The target is a helicase ATP-binding domain-containing protein from Prunus yedoensis var. nudiflora.

Target sequence: MNSLKLLFVCAPTGAGKIKIAMISILHEIAQHFKDGYLHKDEFKIVYVAPMQALAAEVTSTFSHRLSPLNMTVRELTGDMQLSKNELEETQMIVTTPEK

Starting minibinder: MKEEEEEEEEEELEELFEKYMNKLRARAEKKFREIDKKNGGKTIRIIMIPPEDMDEEDIKSFFKAAEKIIDLILDALQ

The two are predicted to dock like this:
Amino acid sequence: MNSLKLLFVCAPTGAGKIKIAMISILHEIAQHFKDGYLHKDEFKIVYVAPMQALAAEVTSTFSHRLSPLNMTVRELTGDMQLSKNELEETQMIVTTPEK
Amino acid sequence: MKEEEEEEEEEELEELFEKYMNKLRARAEKKFREIDKKNGGKTIRIIMIPPEDMDEEDIKSFFKAAEKIIDLILDALQ
């Protein structure tokens, strides 16, 4: 039987939520950095933010911080729809339950 | 003073939160098994940042919306 690799992280409330999320994201990325490069086809990160304003901030922050790794960060909020190809190309999806 | 009632309500809300989290996790794992059969070896890390101070209705709404979003993403990867 194949092992399941679906990992849930619920960050604690309070200050430092973005730092905790960054640590979790970096830990996941480290599991897939091997042979001198990042195996971007082995993982996806779904970040569920509590509000749209935070989702936009997270998308901007992590897009810049993860750019050196050539990771794609996309927001899935409001009326934005992603095609199947766009979802396959995206390593980090930022979304909010408030629609 | 009603501090004991407030602590009991917080404990009930925490139990409710864990109940919905377990349901969400079980549902997502079921869908992920179908993806894993077809694609193999992919890891999906879901990071959830819940709002602070949710009451019971907020918890239900949060997990209902999270379930739909996670289902949408997993279905698109099949």

All structures and binding effects here are predictions from computer models of the interface, not measurements.

## Mutant 1: p.Ile46Asn

Relative to the starting design, our reference, p.Ile46Asn is predicted to bind far worse. Ile46, in the binder's strand, lies against target Leu6 and Phe8 while its backbone hydrogen-bonds to target Leu7 and Val9. The mutant cannot be placed reliably on the target, plausibly because a polar amide is a poor partner for these hydrophobic side chains. Ile46 stays.

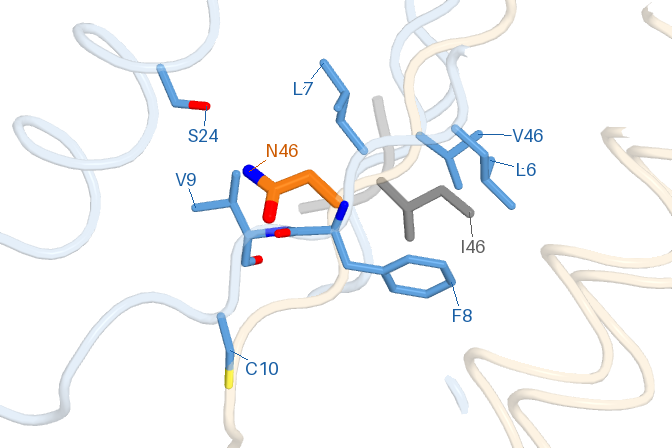
Binder p.Ile46Asn laid onto the reference pose near target Leu6, Leu7, Phe8 and Val9, with the old side chain gray, the new one orange and target residues blue. These views use one predicted model apiece and draw its polar contacts as dashes; the text goes by what most predictions agree on, which may be fewer bonds.

## Mutant 2: p.Ala76Ile

The predicted effect of p.Ala76Ile on binding is neutral. Near the end of the binder's second helix, Ala76 only grazes target Lys84 and Leu87. The larger isoleucine rests against both, and binder Ile70 picks up target Phe8. Extra contact evidently need not bring a benefit, and the reference is unchanged.

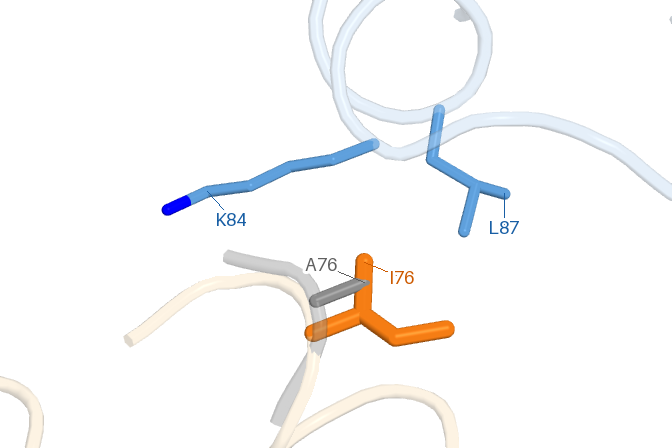
Binder p.Ala76Ile beside target Lys84 and Leu87.

## Mutant 3: p.Arg33His and p.Ile46Pro

It seems from the model that the p.Arg33His, p.Ile46Pro mutant binds much less strongly than the reference. Arg33, in the binder's first helix, touches target Leu4, while Ile46 pairs with the target's strand. No dependable binding mode emerges for the mutant. Proline lacks the backbone NH used in strand pairing, which makes it the likelier culprit, but the changes are not tested separately. Both are dropped.

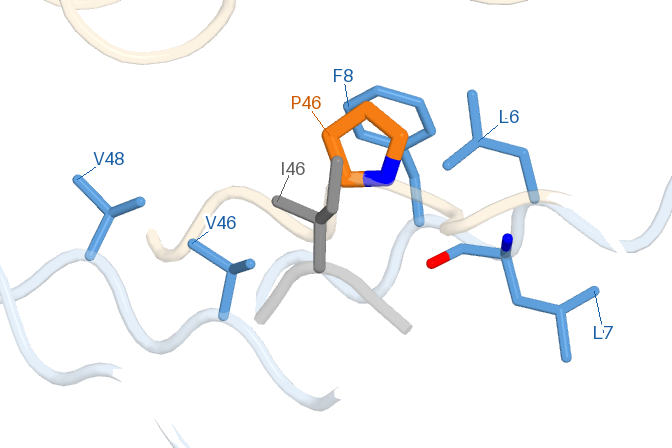
Binder p.Ile46Pro laid onto the reference pose near target Leu6, Leu7 and Phe8.

## Mutant 4: p.Gly41Ser

With p.Gly41Ser, predicted target engagement improves. In the loop before the binder's strand, Gly41 brushes target Glu42, and serine instead brushes target Ser3. Elsewhere, binder Lys68 gains a salt bridge to target Glu98. Serine may steady the loop, being less flexible than glycine, though the local contacts explain little. This mutant becomes the reference.

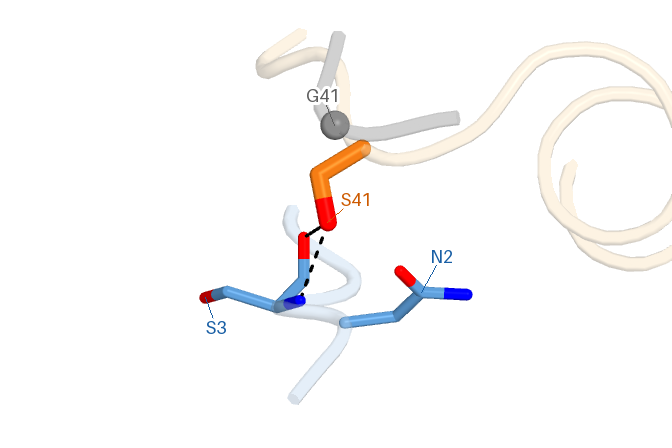
Binder p.Gly41Ser beside target Asn2 and Ser3.

## Mutant 5: p.Arg25Ala

Compared with the new reference, p.Arg25Ala is predicted to bind worse. Arg25 reaches from the binder's first helix to lie against target Phe8, whereas alanine only skims target Leu6. The binder shifts: its Phe32 and Ile44 lose target Leu6, and its Phe32 and Asp36 gain target Asn2. Arginine's long stem may cover the hydrophobic strand in a way a methyl group cannot, and it is retained.

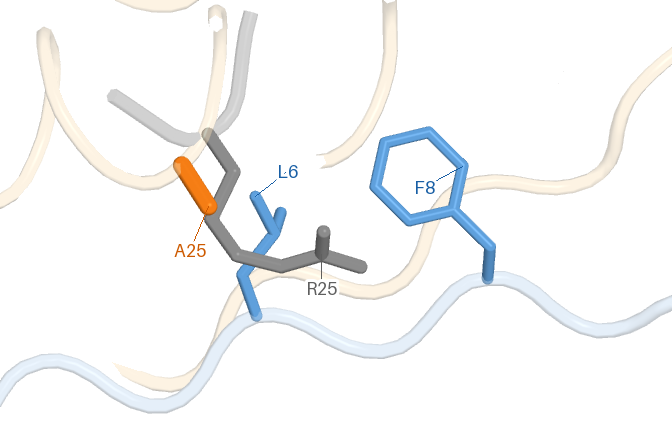
Binder p.Arg25Ala near target Leu6 and Phe8.

## Mutant 6: p.Ser41Asp and p.Ile73Lys

The computed effect of p.Ser41Asp with p.Ile73Lys is strongly detrimental. Binder Ser41 makes only a glancing contact with target Ser3, but Ile73, in the second helix, sits against target Ile93. The mutant's position on the target is uncertain. A charge at that hydrophobic contact is a plausible cause, although the aspartate may contribute. Neither change is kept.

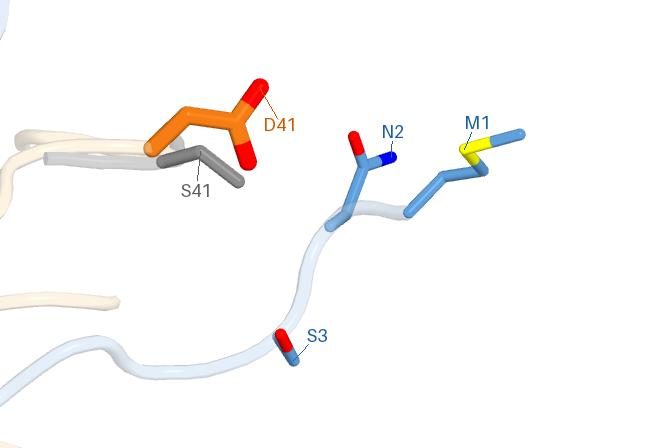
Binder p.Ser41Asp near target Met1, Asn2 and Ser3.

## Mutant 7: p.Ile44Trp and p.Pro51Ile

The p.Ile44Trp, p.Pro51Ile mutant appears in the model to bind far more weakly than the reference. Ile44, in the binder's strand, touches target Leu6 and forms backbone bonds with target Lys5 and Leu7. Binder Pro51, in the following loop, meets target Pro50. The model finds no convincing complex. Tryptophan may crowd the paired strands, or losing proline may loosen the loop, and both changes are discarded.

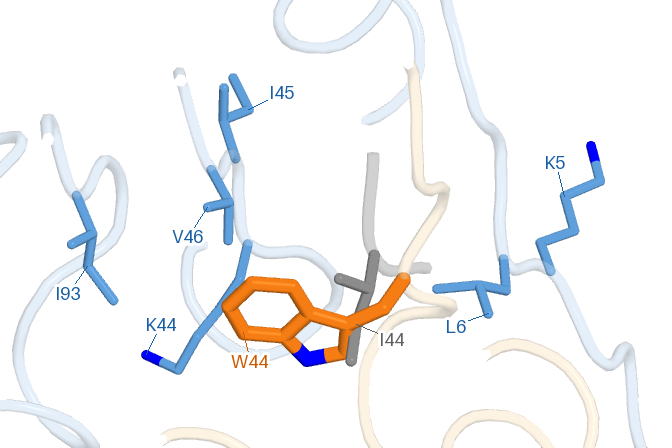
Binder p.Ile44Trp laid onto the reference pose near target Lys5, Leu6, Val46 and Ile93.

## Mutant 8: p.Phe32Tyr

Target engagement is predicted to fall with p.Phe32Tyr. From the binder's first helix, Phe32 covers target Leu4, Lys5 and Leu6. Tyrosine keeps the leucines but loses Lys5, and the salt bridge from binder Lys68 to target Glu98 disappears. The added hydroxyl may fit poorly on this largely nonpolar patch, so Phe32 remains.

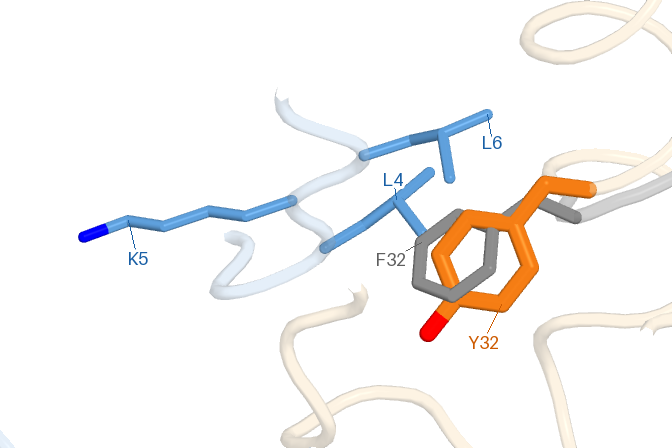
Binder p.Phe32Tyr beside target Leu4, Lys5 and Leu6.

## Mutant 9: p.Arg45Glu

Relative to the reference, p.Arg45Glu is expected to bind about the same. Arg45, in the binder's strand, forms a salt bridge with target Glu28. Glutamate puts a like charge there, yet keeps the hydrogen bond to target Ser24 and the backbone bonds to target Lys44 and Val46. It also touches target Lys5 and Leu7 as the binder shifts. The salt bridge thus looks dispensable, but the change is not adopted.

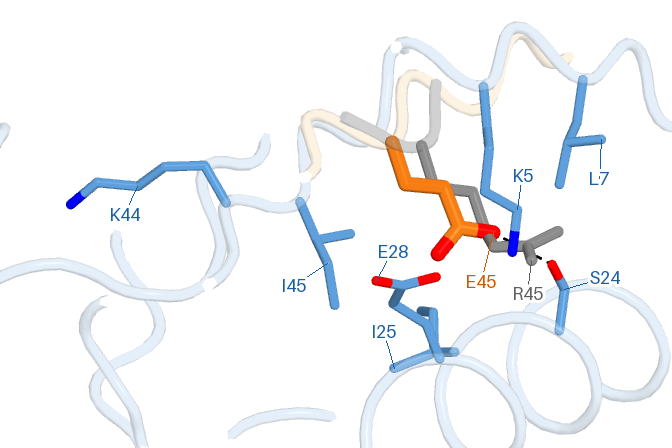
Binder p.Arg45Glu near target Lys5, Leu7, Ser24 and Glu28.

## Mutant 10: p.Lys42His

The modelled effect of p.Lys42His is neutral. At the start of the binder's strand, Lys42 hydrogen-bonds to the backbone of target Asp41. Histidine preserves this, touches target Leu4 and Glu42, and adds backbone bonds to target Ser3 and Lys5. The contacts do not explain why no gain follows, and Lys42 stays.

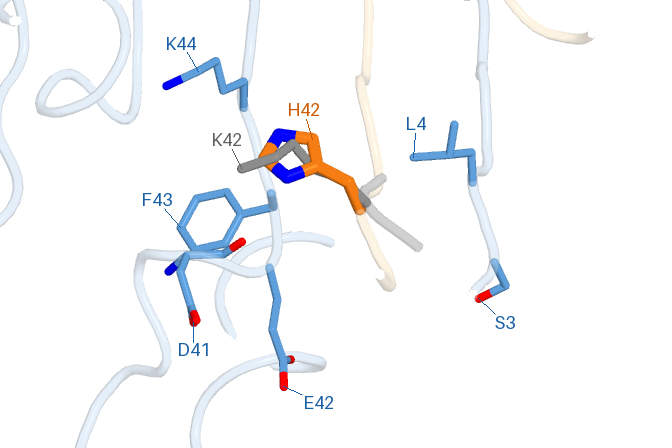
Binder p.Lys42His near target Ser3, Leu4, Asp41 and Glu42.

## Mutant 11: p.Leu24Phe and p.Asp36Trp

The model suggests that p.Leu24Phe with p.Asp36Trp binds much less strongly than the reference. In the binder's first helix, Phe24 touches target Phe8 as leucine does. In the next loop, Trp36 keeps aspartate's contact with target Leu4 and adds target Asn2. However, binder Phe32, Ile46 and Ile73 lose target Lys5, Leu6 and Ile93, respectively. Either bulky ring could be disturbing the fit, and neither is carried forward.

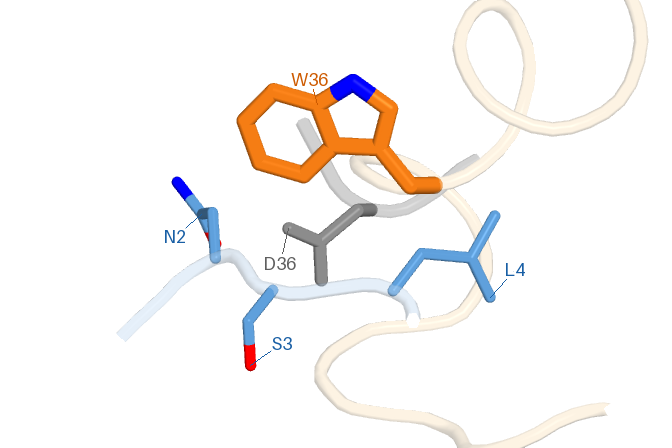
Binder p.Asp36Trp beside target Asn2, Ser3 and Leu4.

## Mutant 12: p.Leu77Val

Predicted engagement is reduced by p.Leu77Val. Leu77, at the end of the binder's second helix, has no consistent target contact in the reference, while valine touches target Lys44. The contacts therefore do not account for the loss, though valine's weaker preference for helices might. Leu77 is retained.

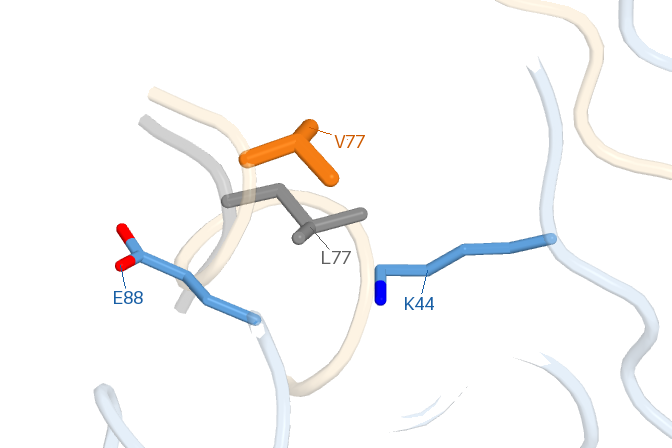
Binder p.Leu77Val near target Lys44 and Glu88.

## Mutant 13: p.Glu29Lys and p.Phe32Tyr

Against the reference, p.Glu29Lys with p.Phe32Tyr is predicted to bind far worse. Both sit in the binder's first helix, where Glu29 grazes target Leu6 and Phe32 covers target Leu4 to Leu6. No reliable placement is found. Tyrosine alone gives a smaller predicted loss, so the charge reversal seems to add harm, at least in this combination. Both are left behind.

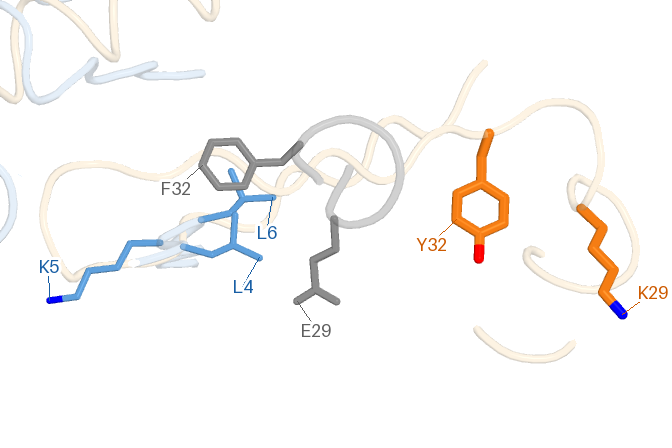
Binder p.Glu29Lys and p.Phe32Tyr laid onto the reference pose near target Leu4, Lys5 and Leu6.

## Mutant 14: p.Ile69Val

The predicted effect of p.Ile69Val on binding is favorable. Ile69, in the binder's second helix, touches target Thr95. Valine, though smaller, also reaches target Val46 and Ile93. Trimming one carbon may let the helix settle closer to the target's sheet while keeping the contact nonpolar. This mutant, with Ser41 and Val69, becomes the reference.

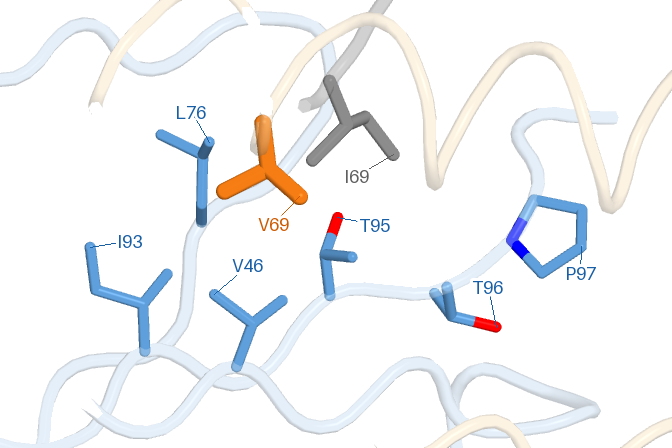
Binder p.Ile69Val beside target Val46, Ile93 and Thr95.

## Mutant 15: p.Phe62Trp

In the model, p.Phe62Trp seems to bind about as strongly as the reference. Phe62, in the binder's second helix, rests on target Val48 and Pro97, and tryptophan keeps only Pro97. Binder Ile73 gains target Val46, while binder Ser41, Lys42 and Thr43 lose contacts along the target's first strand. The larger ring appears tolerated without offering an advantage, so Phe62 stays.

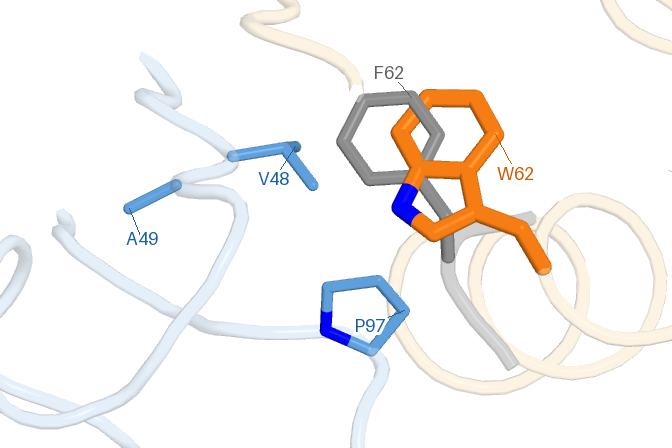
Binder p.Phe62Trp near target Val48, Ala49 and Pro97.

## Mutant 16: p.Lys42Asn

Computed target engagement declines with p.Lys42Asn. In the current reference, binder Lys42 pairs with the backbone of target Ser3 and Lys5, hydrogen-bonds to target Asp41 and touches target Glu42. Asparagine keeps only the Lys5 pairing, and binder Ser41 loses target Ser3. Since histidine is tolerated here, side-chain reach may matter more than a full positive charge. Lys42 remains.

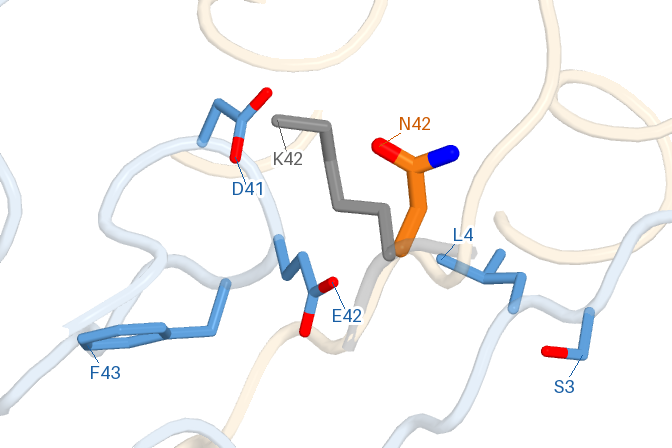
Binder p.Lys42Asn near target Ser3, Asp41 and Glu42.

## Mutant 17: p.Arg45Asn and p.Leu72Gln

Relative to the reference, p.Arg45Asn with p.Leu72Gln is predicted to bind better. In the binder's strand, Asn45 replaces the salt bridge to target Glu28 with a hydrogen bond, gives up target Ser24 and touches target Lys5. Its backbone partners move from target Lys44 and Val46 to Glu42 and Lys44, so the strand has slid by two residues. Binder Leu24 and Arg25 move from target Phe8 to Leu6, and binder Phe17 takes up Phe8.

In the second helix, Gln72 only skims target Leu76 and Leu87, as leucine does, along with Gln81 and Leu82. The new alignment may underlie the gain, but neither change can be credited alone. Both are kept.

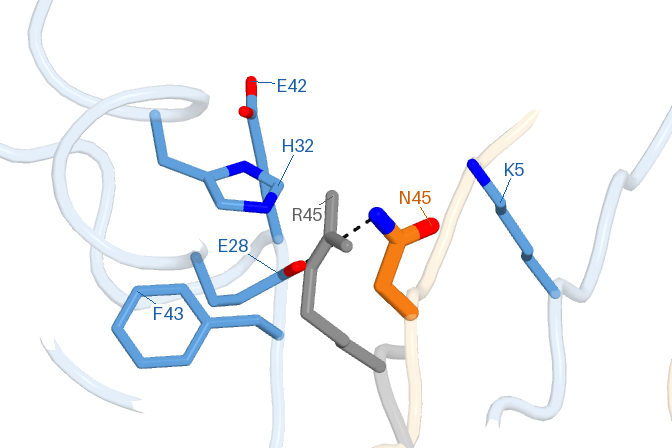
Binder p.Arg45Asn, with the old binder laid onto the new pose, near target Lys5, Glu28 and Glu42.

## What this target wants

The best design carries p.Gly41Ser, p.Arg45Asn, p.Ile69Val and p.Leu72Gln. It is predicted to bind far better than the starting design, with a confidently modelled interface.

Final minibinder: MKEEEEEEEEEELEELFEKYMNKLRARAEKKFREIDKKNGSKTINIIMIPPEDMDEEDIKSFFKAAEKVIDQILDALQ

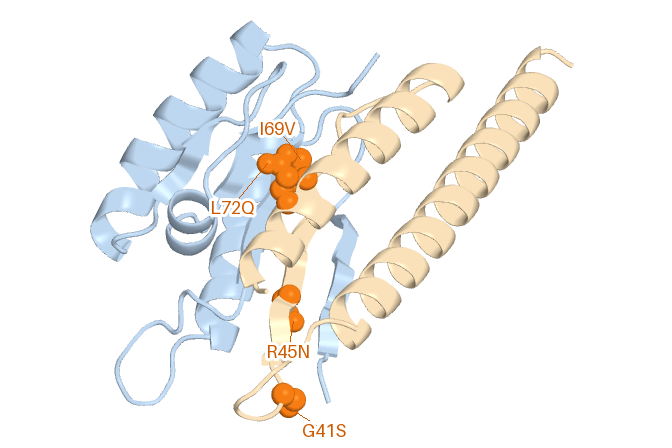
The final complex, with the target pale blue, the binder pale orange and side chains that differ from the start shown as orange spheres.

The predictions favor a binder strand, residues 42 to 49, that pairs with target strands on both sides: Ser3 to Val9 and Glu42 to Val48. Binder positions 44 and 46 suit isoleucine, which in the final model meets target Leu4 and Leu6, respectively. Position 42 prefers lysine or histidine to asparagine. Position 45 needs no positive charge, and accepts arginine, glutamate or, alongside Gln72, asparagine.

The binder's helices cover the nonpolar surface around that strand. In the first, the models favor a long side chain at 25 and phenylalanine over tyrosine at 32. In the second, they favor compact Val69 against target Val46, Ile93 and Thr95, with hydrophobic Ile73 nearby and leucine over valine at 77. Either phenylalanine or tryptophan serves at 62. Serine is preferred to glycine at binder loop position 41.

The clearest thing to avoid is a polar replacement such as asparagine at binder position 46. Proline there, a charge at 73, lysine at 29 and bulky rings at 24, 36 or 44 are also suspect, though each is seen only alongside another change. Added contacts alone are a poor guide, since several mutants gain them with no predicted gain in binding.